User: The target is Phage ABA sandwich domain-containing protein, from Bacillota.

Target sequence: MISVELAKKLAKYLPWEPKVGDLTIICGEDGEEIIEPIIPKHEKEKKIVLSLREMGGLVWLPQLARLLYELKNRTDRGFSLIYDKPSNKWCYRDGTFETCSENSPEDAAAQALLKIFESGEGR

Starting minibinder: NQEEKEKVVYKSRKDMAMFLIIELILIMLKKKPELFNKFSKKEKLEIIKEHMEFLREKFPTSNLRVQRMLRDYKEVAKKIKSQ

Folding the sequences together gives this model.
């Protein structure tokens, strides 16, 4: 699962169309947090869900497949996502840079995607 | 004592998620109403009605946090109706 911090950073760049089953963290006023999937009612009320995301009260947790899809569309070359046993890390590699995570393959992919987004901000 | 009257007990994860969303939407309506410019007056009032009904159905109205949310939703609805 992607870390909440990386998901929050990606929210600045990554568009979202809420669908049933998408994972979210709902962050309450008193510091209460809960991880819940999008349900049919929330999919029908996309305007509200996207407004909550914009204010930071709801955080979408993109799945690995979505992260890899976004990387595929934003890289000119192939890439790999591997587990590097000597370092005990998940590593994204595309020939120009590398991002690694001890936590998850999602975090390695999310770091790579964020690096691409942040480098393109000047454009 | 007062913290106990404000503590919310959730019967399910789904009820907790809905409660937190309802609370967050109230905060947005109060502090950042411009986020709701894409909703009509009618749509906003329907949302408020549904949220107040959920709060009354699922939680004890003796809970102080629930009471404040209901009061604040009612006040927001009055302001929207007067626009």
């Amino acid at each position: 699962m992607i870390s909440v911090e990386l998901a929050k950073k990606l929210a600045k760049y990554l568009p979202w169309e809420p669908k049933v089953g998408d994972l979210t963290i709902i962050c309450g006023e008193d510091g209460e947090e809960i991880i819940e999937p999008i349900i049919p009612k929330h999919e029908k009320e996309k305007k509200i869900v996207l407004s909550l995301r914009e204010m930071g009260g709801l955080v979408w947790l993109p799945q690995l497949a979505r992260l890899l899809y976004e990387l595929k569309n934003r890289t000119d070359r192939g890439f790999s996502l591997i587990y590097d046993k000597p370092s005990n890390k998940w590593c994204y590699r595309d020939g120009t840079f590398e991002t690694c995570s001890e936590n998850s393959p999602e975090d390695a992919a999310a770091q790579a995607l964020l690096k691409i987004f942040e480098s393109g901000e000047g454009r | 004592n007062q913290e106990e009257k404000e503590k919310v007990v959730y019967k399910s994860r789904k009820d907790m998620a809905m409660f937190l969303i309802i609370e967050l939407i109230l905060i947005m309506l109060k502090k950042k109403p411009e986020l709701f410019n894409k909703f009509s007056k009618k749509e906003k009032l329907e949302i408020i009605k549904e949220h107040m009904e959920f709060l009354r159905e699922k939680f004890p109205t003796s809970n102080l946090r629930v009471q404040r949310m209901l009061r604040d939703y009612k006040e927001v609805a009055k302001k929207i109706k007067s626009q």

All structures and binding outcomes here are computed predictions, and none has been measured.

Binder A17 rests against target E36, while binder E50 has no steady partner. Would you keep the A17L/E50K variant or drop it?

Reply: Drop it; predicted binding suffers badly, and no reliable pose emerges. Leucine may be too bulky beside target E36, but its effect can't be separated from the charge reversal.

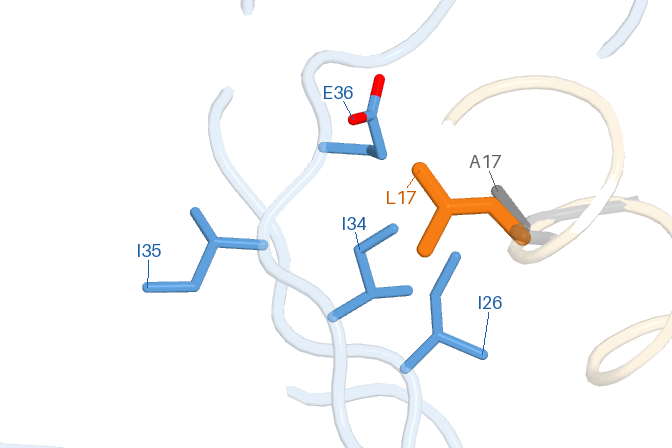
A17L overlaid on the earlier pose near target I34 and E36, with the old side chain gray, the new one orange and target residues blue. The close-ups each come from a single predicted structure, whose polar contacts are dashed; the text goes by what most predictions agree on, which may be fewer bonds.

User: Binder R65 forms salt bridges with target D30 and E32. Is binding better after R65E, or not?

Reply: Not. It's predicted to be far worse, with no dependable pose. Glutamate probably turns attraction to this acidic patch into repulsion.

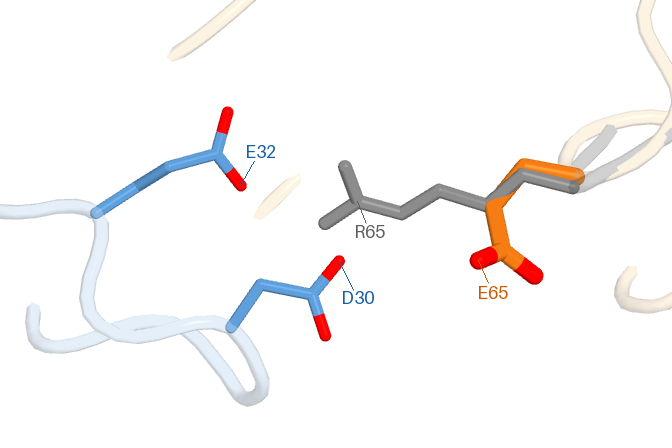
R65E overlaid on the earlier pose, beside target D30 and E32.

User: Binder R13 touches target I34, hydrogen-bonds to the I35 backbone and pairs with E36. Binder L24 lies against target L52, M55 and G57. Would R13H/L24Y bind any differently from the running best?

Reply: Yes, much more weakly in the prediction, which leaves its placement uncertain. Histidine lacks arginine's reach and steady charge, and tyrosine may crowd leucine's site; either could be responsible.

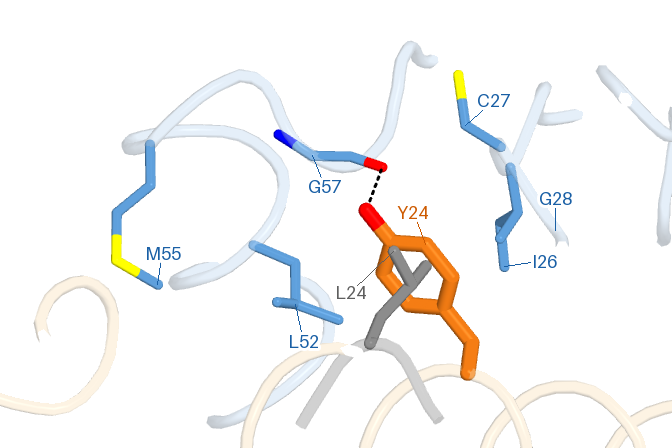
L24Y beside target L52, M55 and G57.

User: Binder F39 leans on target K47 and I48, and binder I47 grazes target I48. Would you keep F39Y/I47Y or drop it?

Reply: Drop it; modelled binding suffers. Binder Y39 hydrogen-bonds to the target backbone at K47 and I48, and binder Y47 meets target K44, E45 and I48. Binder K38 stops packing against target K47, but the contacts don't clearly explain the decline.

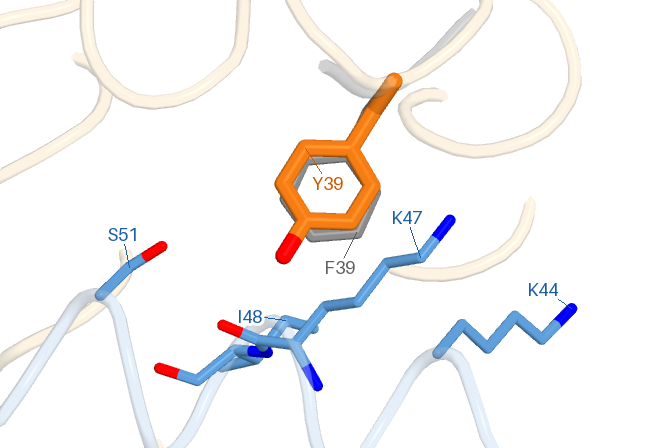
F39Y near target K47 and I48.

User: Binder Y10 hydrogen-bonds to target E32, and binder R65 pairs with target D30 and E32. Is binding better after Y10R/R65L, or not?

Reply: Not. It's computed to be far worse, without a credible pose. Leucine cannot form salt bridges, and an arginine at binder position 10 apparently doesn't compensate, or does harm itself.

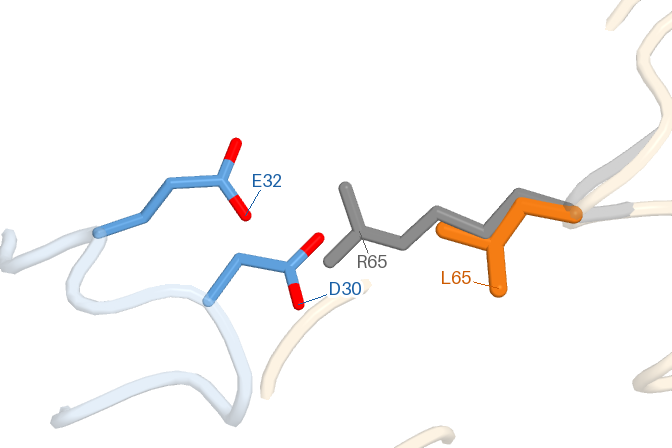
R65L overlaid on the earlier pose, near target D30 and E32.

User: Binder R13 engages target I34, I35 and E36. Would R13W alone bind any differently from the running best?

Reply: Yes, far more weakly by prediction, with no trustworthy pose. A bulky, neutral ring probably suits this acidic edge less than a flexible, positive chain does.

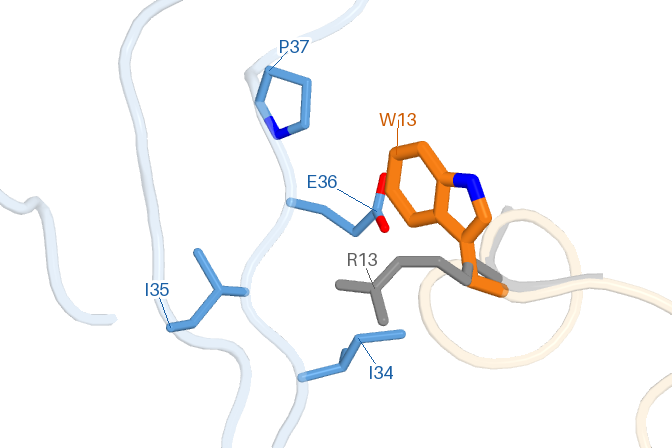
R13W overlaid on the earlier pose, beside target I34, I35 and E36.

User: Binder A17 touches target E36, and binder I27 touches target E29. Binder K38 lies against target K47 and hydrogen-bonds to S51. Keep A17T/I27M/K38T or drop it?

Reply: Either way; predicted binding hardly shifts, so the start remains the running best. Binder T17 adds a hydrogen bond to target E36, while binder M27 only grazes target E29 and M55, and binder T38 skims target K44. Gains and losses may cancel.

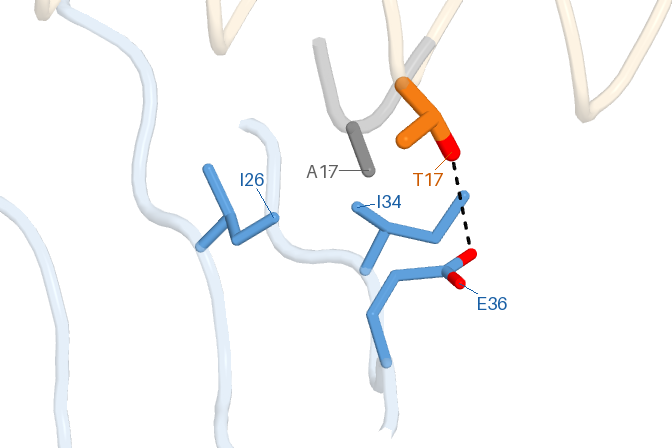
A17T near target I26, I34 and E36.

User: Binder L24 nestles against target L52, M55 and G57. Is binding better after L24I, or not?

Reply: Not. It's predicted to be worse. Isoleucine retains target L52 and G57 but loses M55, although binder E43 gains a salt bridge to target K47. Leucine and isoleucine are equal in size, so branching nearer the backbone probably spoils the fit.

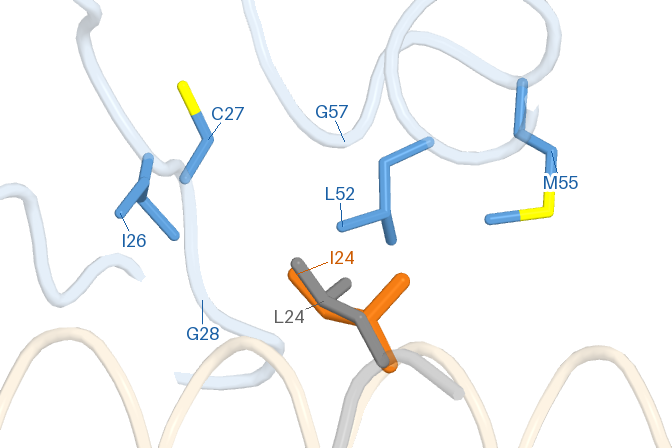
L24I beside target L52, M55 and G57.

User: Binder Y10 hydrogen-bonds to target E32, and binder F39 covers target K47 and I48. Would Y10F/F39N bind any differently from the running best?

Reply: Yes, it's expected to bind far more weakly, and its pose is unresolved. Phenylalanine lacks the hydrogen-bonding hydroxyl, and asparagine gives up a broad nonpolar face; either loss could matter.

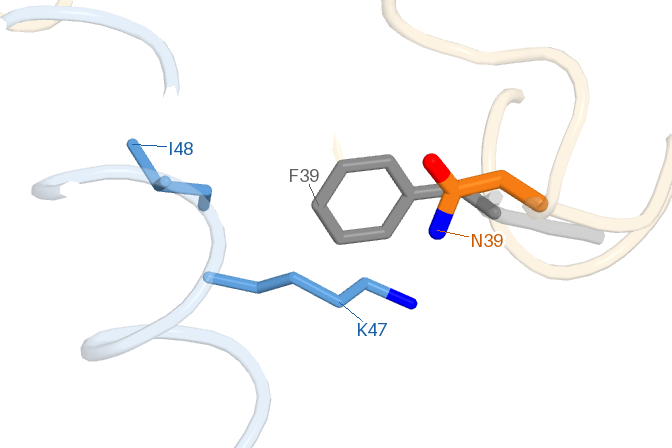
F39N near target K47 and I48.

User: Binder M16 rests on target I34, and binder L24 on target L52, M55 and G57. Would you keep M16Y/L24M or drop it?

Reply: Drop it; modelled binding suffers. Binder Y16 still meets target I34, but binder M24 only brushes its surroundings, and binder Y10 loses its hydrogen bond to target E32. Looser packing may contribute, though neither edit is isolated.

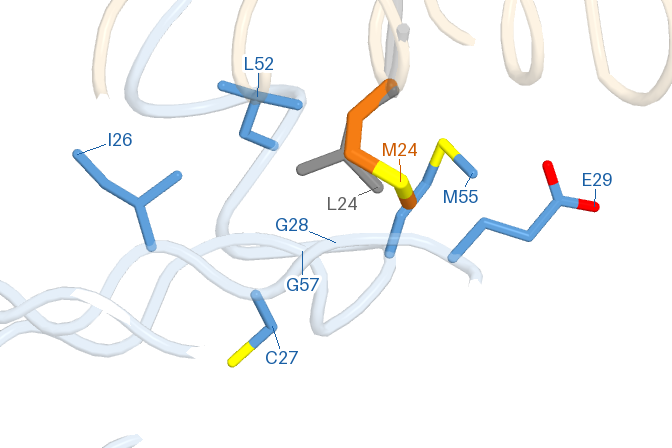
L24M among target C27, G28, L52, M55 and G57.

User: Binder R13 engages target I34, I35 and E36, binder M18 has no steady partner, and binder I21 meets target I26 and L52. Is binding better after R13L/M18Q/I21T, or not?

Reply: Not. It's predicted to be far worse, with no reliable placement. Losing the positive charge beside target E36 is a plausible cause, but the two polar replacements could also contribute.

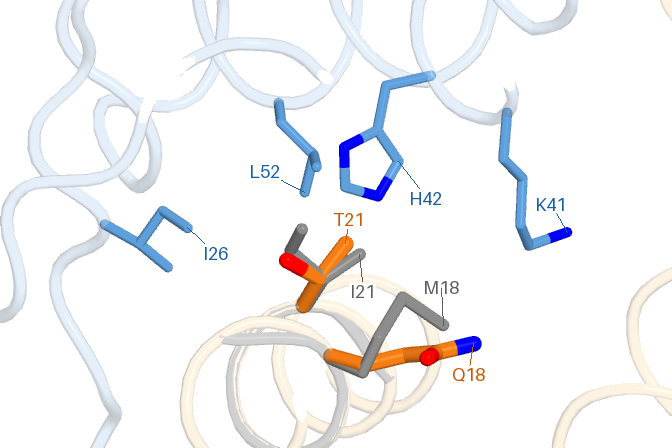
I21T and M18Q overlaid on the earlier pose, near target I26, K41, H42 and L52.

User: Binder R13 and M16 share target I34, with R13 also holding target I35 and E36. Binder M69, on helix 4, makes no steady contact. Would R13K/M16K/M69K bind any differently from the running best?

Reply: Yes, far more strongly by prediction, and it becomes the running best. Binder K13 retains only target I34, binder K16 touches I34 and hydrogen-bonds to the target E33 backbone, and binder K69 forms a salt bridge with target E29. Added positive charge probably complements this acidic stretch, though no single edit can take the credit.

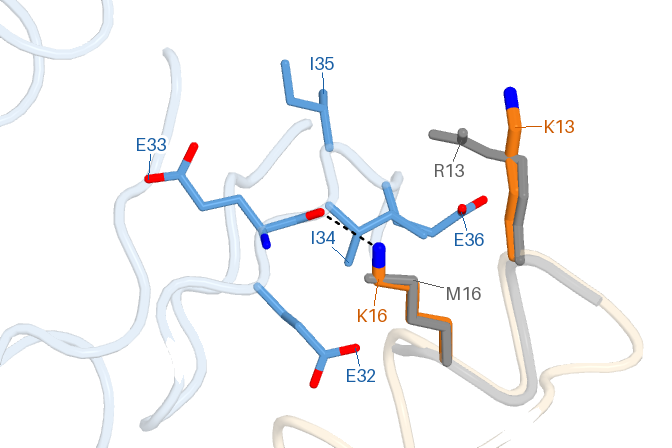
R13K and M16K beside target E33, I34 and E36.

User: Binder K16 now contacts target I34 and the E33 backbone. Would you keep K16I or drop it?

Reply: Drop it; computed binding falls sharply. Isoleucine still touches target I34 but cannot make the hydrogen bond, and binder Y10 lets go of target E32. Lysine's charged tip seems to supply something that packing alone cannot.

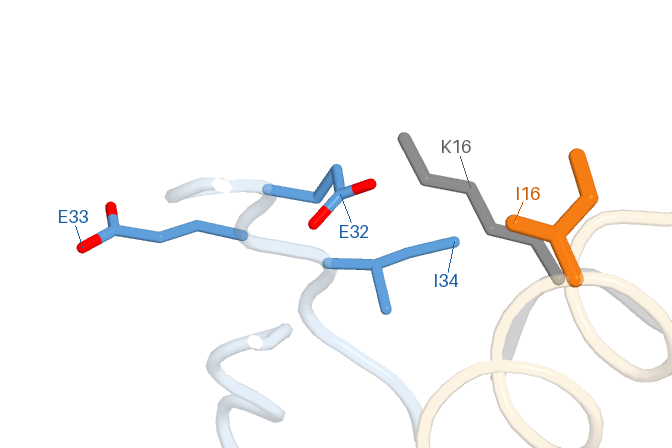
K16I near target E32, E33 and I34.

User: Binder L24 meets target L52, M55 and G57, binder M28 meets target S51, L52 and M55, and binder E46 pairs with target K44. Is binding better after L24F/M28L/E46Q, or not?

Reply: Not. It's modelled as far worse, without a convincing pose. The aromatic ring may not fit leucine's site, although the altered neighbor and the removed charge are also suspects.

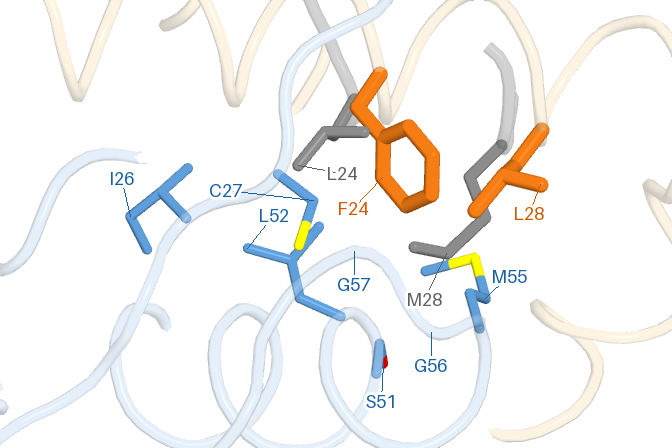
L24F and M28L beside target S51, L52, M55 and G57.

User: Binder K16 contacts target E33 and I34, and binder K69 pairs with target E29. Would K16D/K69H bind any differently from the running best?

Reply: Yes, much more weakly, as predicted. Binder D16 merely grazes target I34, binder H69 has no steady partner, and binder Y10 loses target E32. Trading two positive charges for an acid and a mostly neutral ring probably undermines attraction to these glutamates.

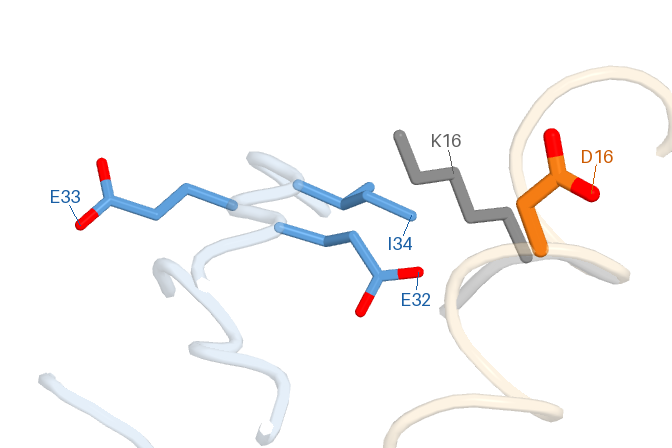
K16D near target E32, E33 and I34.

User: Binder Q2, on helix 1, makes no lasting target contact. Keep Q2E or drop it?

Reply: Either way; predicted binding stays about the same, and the running best stands. The glutamate finds no partner either, probably being too distant to matter.

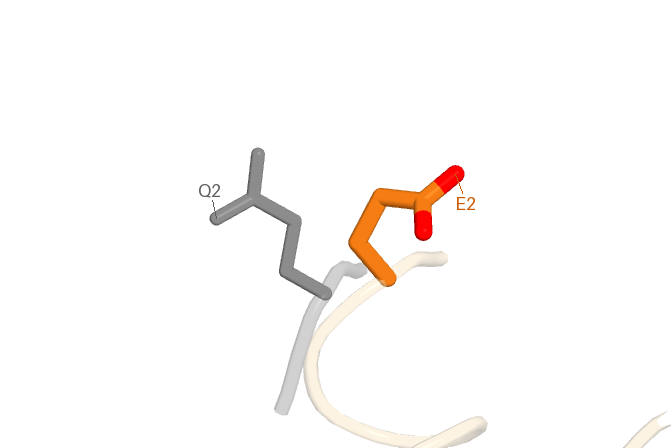
Q2E, with no target residue close enough to draw.

User: Binder K13 touches target I34, and binder M28 lies across target S51, L52 and M55. Is binding better after K13R/M28A, or not?

Reply: Better, yes, in the prediction, making this the running best. Arginine regains the hydrogen bond to the target I35 backbone and the salt bridge with E36, while alanine touches only target M55. Binder E23 also hydrogen-bonds to the target E29 backbone. The restored arginine contacts could explain the gain, but neither edit is tested alone.

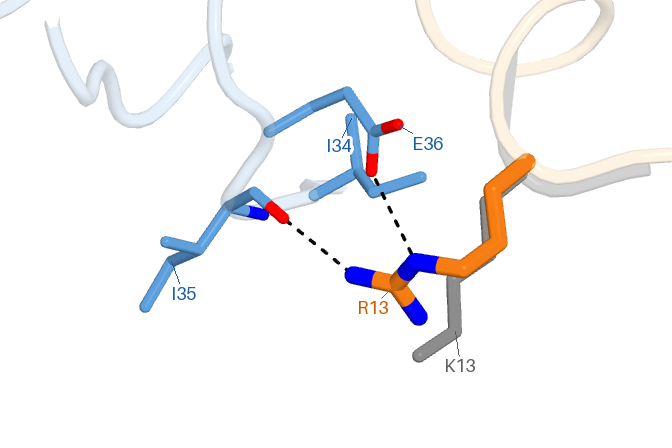
K13R beside target I34, I35 and E36.

User: Binder I25 sits against target I48 and L52. Would I25T bind any differently from the running best?

Reply: Yes, more strongly as modelled, so it is carried forward. Threonine only brushes those two residues, but binder K14 now reaches target I39, and binder F36 meets target I48. The smaller side chain may let its neighbors settle closer; its own contacts don't explain the gain.

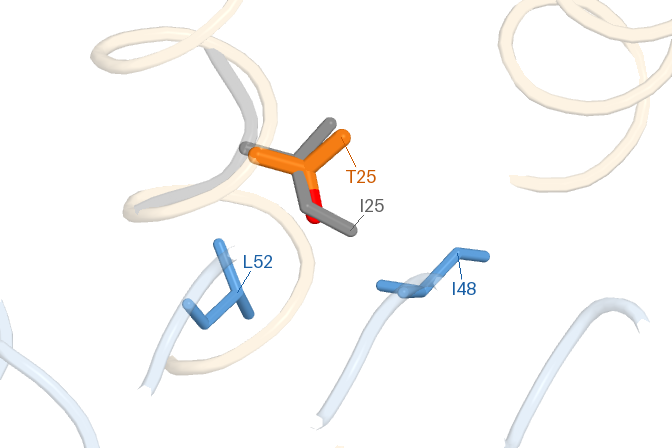
I25T near target I48 and L52.

User: Binder L35, in a loop, touches target E54 and M55 and hydrogen-bonds through its backbone to target S51. Would you keep L35H or drop it?

Reply: Either way; computed binding is essentially unchanged, so leucine stays. Histidine makes the same contacts, perhaps because a backbone hydrogen bond depends little on the side chain.

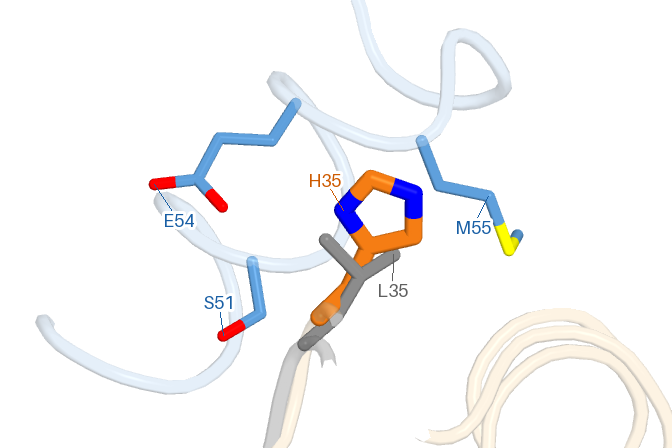
L35H beside target S51, E54 and M55.

User: Which design is best overall, and what does this target want from a binder?

Reply: The best carries M16K/I25T/M28A/M69K and is predicted to bind far better than the start.

Final sequence: NQEEKEKVVYKSRKDKAMFLIIELTLIALKKKPELFNKFSKKEKLEIIKEHMEFLREKFPTSNLRVQRKLRDYKEVAKKIKSQ

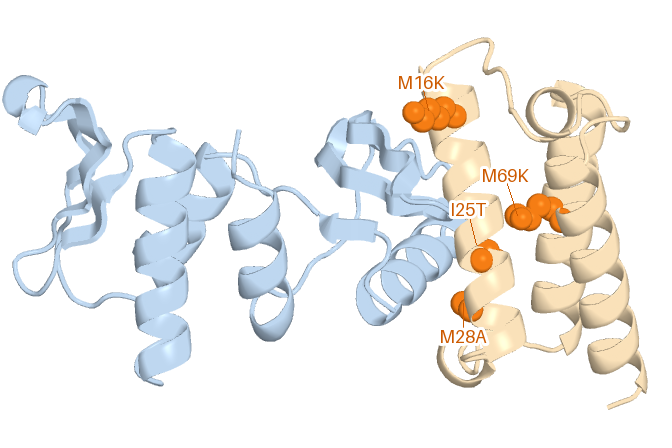
The final complex, with the target pale blue, the binder pale orange and side chains that differ from the start as orange spheres.

The predictions favor long, positive side chains facing the target's acidic stretch from E29 to E36. Binder R13 pairs with target E36, binder K16 reaches the target E33 backbone, binder R65 pairs with target E32, and binder K69 with target E29. Lysine appears workable at binder position 13, though arginine makes more contacts.

Beside these charges, the predictions favor well-fitted nonpolar packing: binder L20 and I21 against target I26, and leucine at binder position 24 against target L52, M55 and G57. Binder Y10 at target E32 and binder F39 at target I48 look worth retaining, though neither is changed alone. Smaller residues suffice nearby, with threonine preferred to isoleucine at binder position 25 and alanine accommodated at 28.

They argue against neutral or acidic replacements at binder positions 13, 16 and 65, and against reshaping binder L24, since every variant that does so is predicted to bind more weakly.